The target is Gp154, with the sequence: MKYREEEFLEELRHYIESTYSQHYASDKIQTLDVIDACGDATAFCRSNILKYASRFDRKGSARQDLLKVLHYGVLLMHFYTRDQANYAAATFAAQED

The starting binder is: SKLREQLKELIRQAKSADEDNYLEVIEKVLAFLKLIRPYKSASMQKLRGKLAQMLQYLMFKLKVASGLISEDDEDEDFDFDFDEDDVDKFDFDQ

Every structure and binding outcome here is a computational prediction, not a measurement.

Q: How does the starting binder fare with G49H, A52I and Q56E in helix 3?

A: The mutant scores below the start. The edits add bulk and a negative charge, but neither design can be placed reliably on the target, so contacts cannot explain the result.

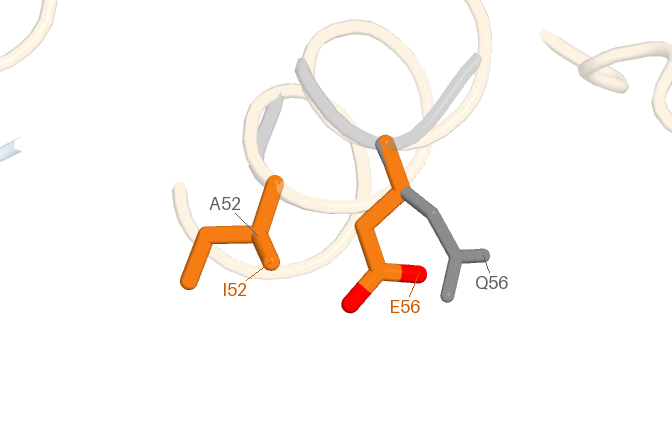
Q56E and A52I, with the old binder overlaid on the new pose, old side chains gray and new ones orange; target residues, otherwise blue, are too distant to draw. Each close-up shows one of several predicted models, with close polar atoms joined by dashes; the text counts only contacts that most of the models share.

Q: What about R37K in helix 2, with E76D and D77K in the binder's tail loop?

A: This mutant underperforms the start in silico. One tail acid is shortened and another becomes a base, but the binding position remains uncertain, and so does the cause.

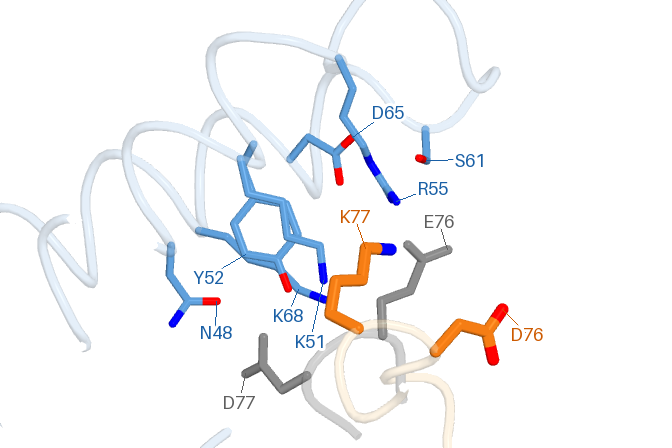
D77K and E76D near target K51, Y52, R55 and K68.

Q: What do M59L and F60Q in helix 3 do?

A: Predicted affinity falls, leaving the start as the running best. A flexible side chain becomes branched and an aromatic one polar, with no dependable pose to interpret.

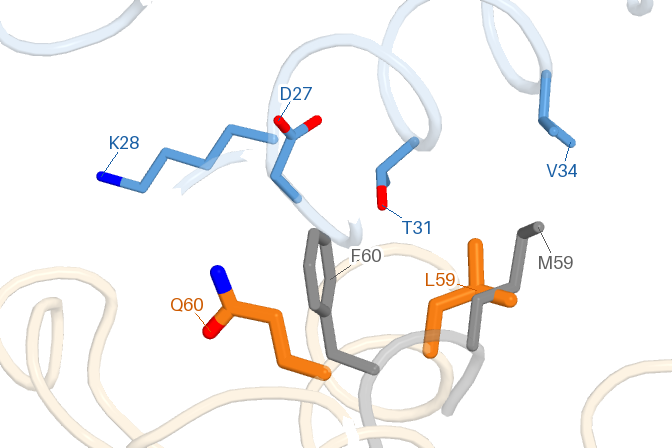
M59L and F60Q with target D27, K28, T31 and V34.

Q: How do the tail edits E76D and F78D compare with the start?

A: Predicted affinity rises sharply, and this mutant becomes the running best. A credible pose emerges, in which binder D76 forms a salt bridge with target R55, rests against Y52 and R55, and hydrogen-bonds through its backbone to K51, although the like-charged target D65 is close. Binder D78 hydrogen-bonds to target Y24. Short acids plausibly suit this patch of bases and tyrosines, but neither edit can be credited alone.

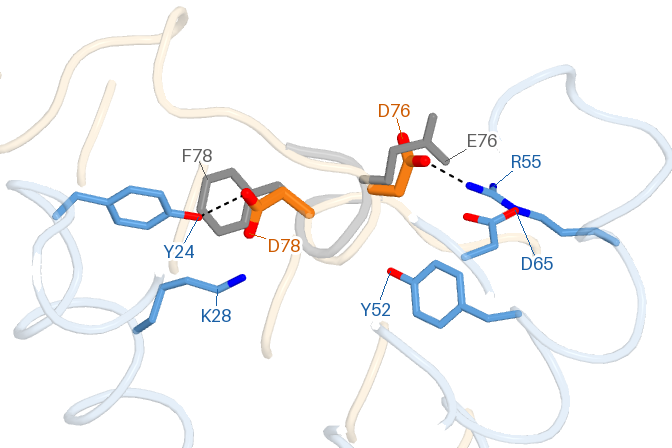
E76D and F78D among target Y24, Y52, R55 and D65.

Q: What follows from adding M59H and K63R in helix 3?

A: The pair is predicted to weaken binding and is dropped. Binder M59 lay against target T31 and V34; histidine hydrogen-bonds to T31 but loses V34. Binder R63 keeps the salt bridge to target D27, while trading hydrogen bonds to T31 and the D27 backbone for one to Q30. Binder I69 also leaves target D27. Reduced nonpolar contact may be the cost.

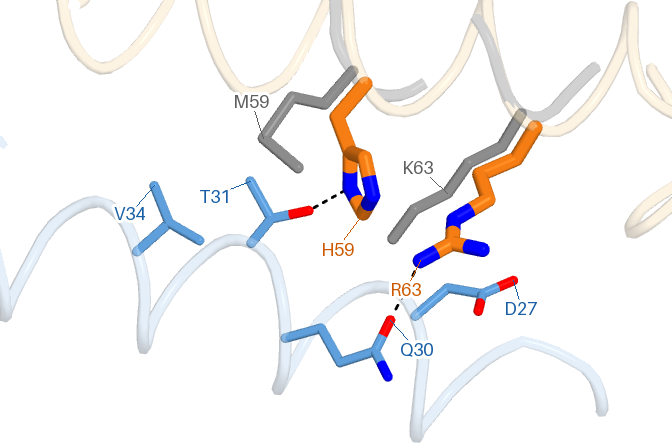
K63R and M59H beside target D27, Q30, T31 and V34.

Q: How does L33M in helix 2 fare?

A: It outperforms the running best in silico and is kept. Leucine only grazed target C38 and D40, whereas methionine settles against both, and binder R37 gains a hydrogen bond to the target's C38 backbone. The longer, flexible side chain probably reaches this surface more easily.

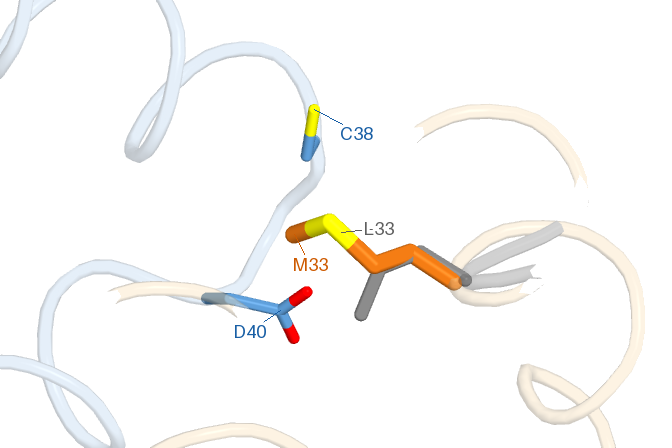
L33M with target C38 and D40.

Q: What happens with R37Y in helix 2, plus Q53I and L55Y in helix 3?

A: The mutant scores far below the running best. Binder Y37 loses the hydrogen bond to target C38. Binder I53 still touches target F44, S47 and N48, but lacks glutamine's hydrogen bonds to the last two. Binder Y55 presses on target T31, V34 and I35, where leucine made little contact. The pose shifts, and binder M59 and K63 lose contacts. Both missing hydrogen bonds and added bulk could contribute.

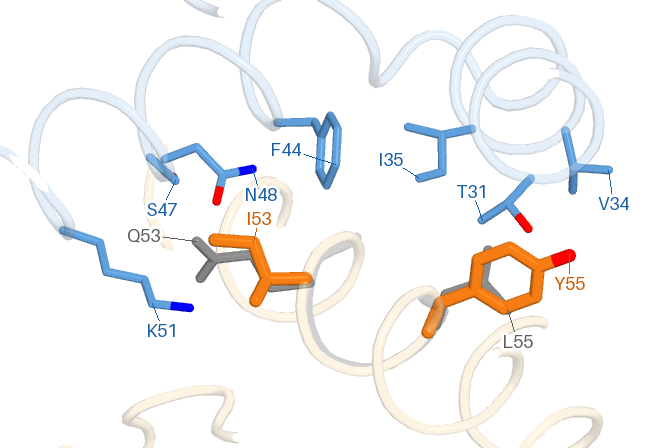
Q53I and L55Y near target T31, V34, I35, F44, S47 and N48.

Q: What is the effect of L7A in helix 1 with K46R in helix 3?

A: Predicted affinity rises, and both edits carry forward. Binder position 7 has no lasting target contact either way, and R46 gives up lysine's faint touch on target S47. The contacts do not explain the gain.

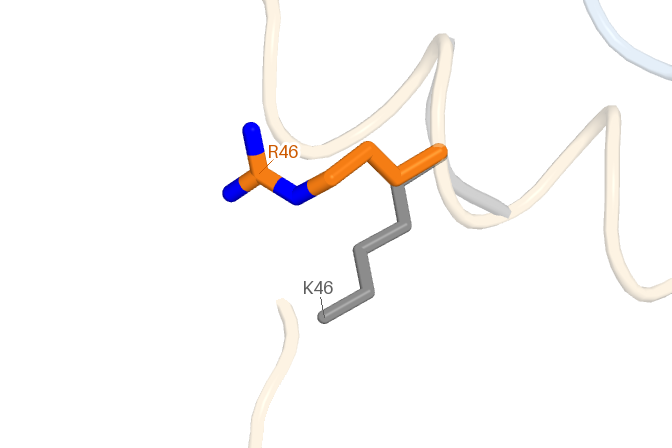
K46R, with no target residue near enough to draw.

Q: How does M59I in helix 3 perform alongside D75W and D77T in the tail?

A: Together they are predicted to strengthen binding, and all three join the running best. Binder W75 exchanges salt bridges to target K28 and K68 for packing against Y24, D27, K28 and T31. Binder T77 merely brushes target K51, giving up bridges to K28 and K68 and hydrogen bonds to Y52 and Y72. Binder I59 retains target T31 but not V34, while binder E74 gains hydrogen bonds to target Y24, K28 and Q64. The broad indole surface and rearranged tail may outweigh the lost charge pairs.

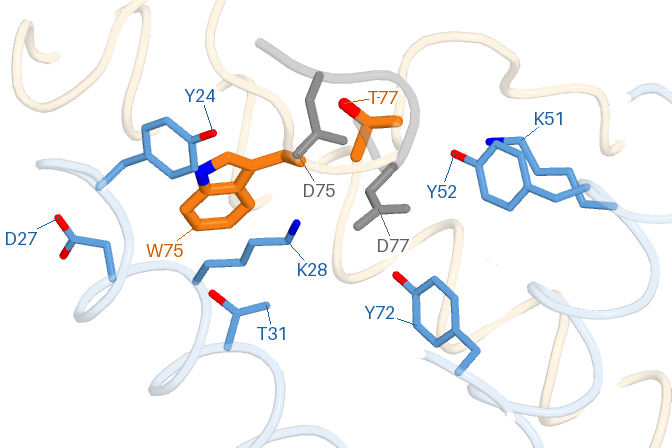
D77T and D75W among target Y24, D27, K28, T31, K51 and Y52.

Q: What about A52G in helix 3, with T77D and D79E in the tail?

A: Predicted affinity falls steeply. Without its methyl group, binder position 52 scarcely reaches target I35 and F44. Binder D77 finds no steady partner, and E79 keeps a salt bridge to target K59 but not R55. Binder W75, D76 and D78 also lose contacts. Poorer hydrophobic packing and a disturbed tail are both plausible causes, despite new hydrogen bonds.

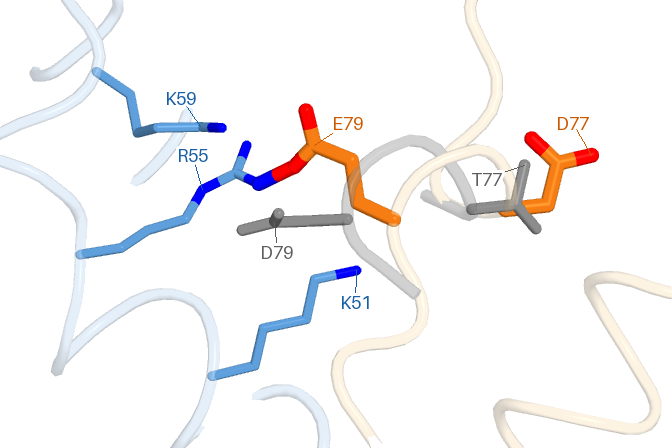
D79E and T77D with target K51, R55 and K59.

Q: What does T77D do alone?

A: It underperforms the running best in silico. A glancing contact with target K51 gives way to equally light ones with Y52 and K68. Binder E74 loses hydrogen bonds to target K28 and Q64, and binder W75 leaves target T31. Threonine may therefore help by positioning its neighbours. The previous mutant's larger drop suggests that A52G, D79E or both carried a further cost.

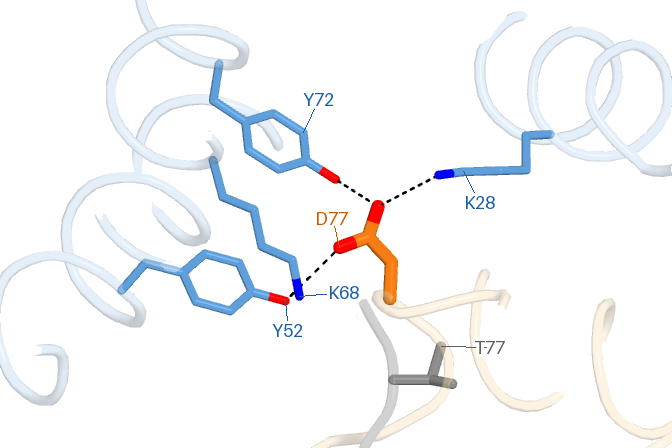
T77D near target K28, Y52, K68 and Y72.

Q: And if T77D is paired with I59M in helix 3?

A: The mutant scores below the running best. Binder M59 regains target V34, and binder D77 now makes a salt bridge to target K51 and hydrogen bonds to Y52 and Y72. However, binder D73, E74 and W75 lose contacts with target H23, Q64 and T31, respectively. Local gains apparently fail to repay losses along the tail; the effect of I59M itself is unresolved.

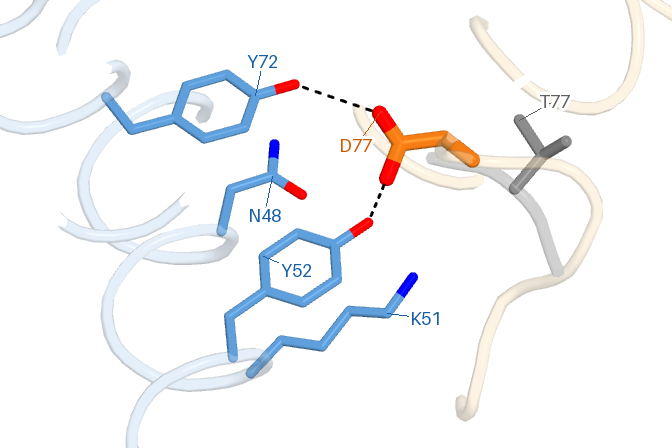
T77D beside target N48, K51, Y52 and Y72.

Q: How does R48I in helix 3 fare?

A: It is predicted to weaken binding greatly. Binder R48 lay against target D40 and formed a salt bridge with it; with isoleucine, the binder can no longer be placed reliably. This single edit suggests that the charge pair anchors the helix.

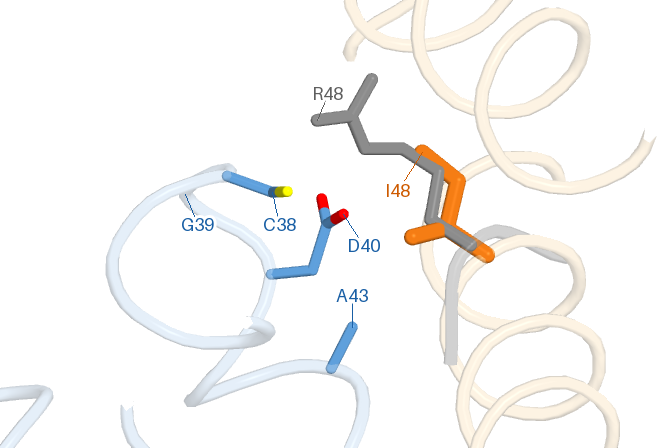
R48I with target C38, G39, D40 and A43.

Q: What comes of R37E in helix 2, K50S in helix 3 and E74M in the tail?

A: This mutant underperforms the running best by a wide margin in silico. Binder E37 loses the hydrogen bond to the target's C38 backbone, while binder S50 skims target S47 as lysine did. Binder M74 forfeits hydrogen bonds to target Y24, K28 and Q64 and the salt bridge to K68. Binder D76 also loses its hydrogen bond to target Y52. The polar losses at 37 and 74 seem the likeliest causes, though neither is isolated.

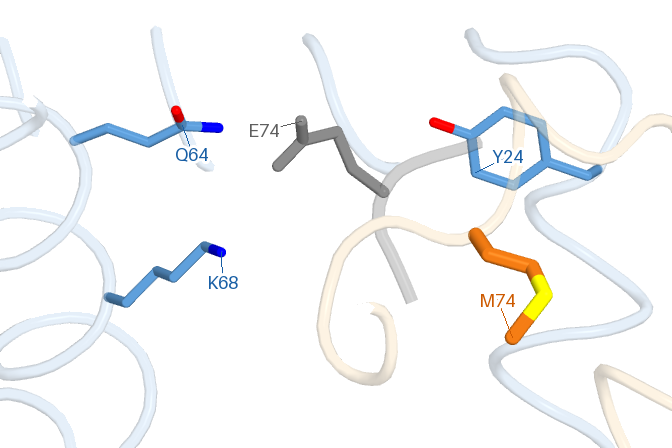
E74M near target Y24, Q64 and K68.

Q: What happens when D78E and D79E lengthen two tail acids?

A: Predicted affinity falls substantially. Binder E78 keeps its salt bridge to target R55 but loses K51, and binder E79 loses the bridges to target R55 and K59. Binder M33, E74 and W75 shed contacts too. Since charge is unchanged, side-chain length appears to matter here.

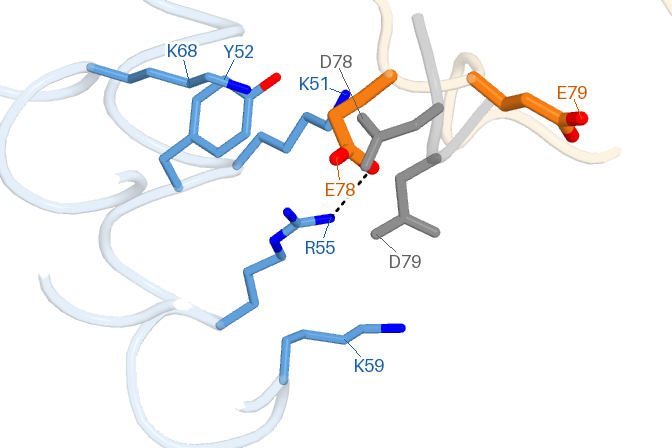
D78E and D79E with target K51, R55 and K59.

Q: How do E74F, D76L and D79L in the tail perform?

A: They score far below the running best, and no reliable pose remains. The replaced acids formed salt bridges with target K28, R55, K59 and K68, and binder D76 also hydrogen-bonded to target Y52 and Y72. Nonpolar side chains cannot supply those bridges, which probably explains the drop.

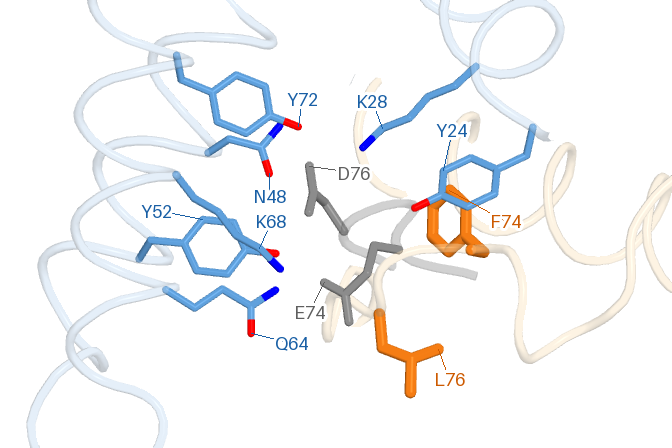
D76L and E74F, overlaid on the earlier design's pose, with target Y24, K28, Y52, K68 and Y72.

The best design overall scores far above the start and has a confidently predicted interface. It carries L7A, L33M, K46R, M59I, D75W, E76D, D77T and F78D: SKLREQAKELIRQAKSADEDNYLEVIEKVLAFMKLIRPYKSASMQRLRGKLAQMLQYLIFKLKVASGLISEDDEWDTDDFDFDEDDVDKFDFDQ

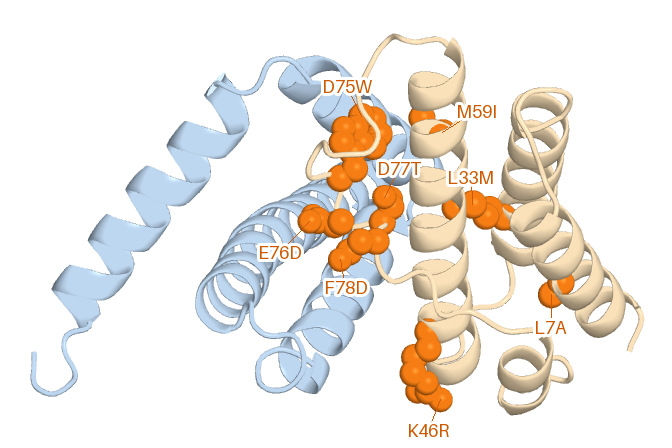
The final complex, with the target pale blue, the binder pale orange and side chains that differ from the start as orange spheres.

Against this target, the predictions favor an acidic binder tail, with E74 and short aspartates at 76, 78 and 79 facing target K28, K51, R55, K59 and K68. Within that tail, aromatic W75 supplies packing, and neutral threonine is preferred to aspartate at 77.

On the binder's helices, they favor positive R48 opposite target D40, with flexible M33 and hydrogen-bond donor R37 at target C38. Evidence from combined edits also supports small, nonpolar A52 against target I35 and F44, polar Q53 at target N48, a hydrophobic residue at 59 against target T31, and K63 beside target D27. The predictions argue against making R48 or the tail's bridging acids nonpolar, lengthening D78 and D79 together, or assuming that more negative charge always helps.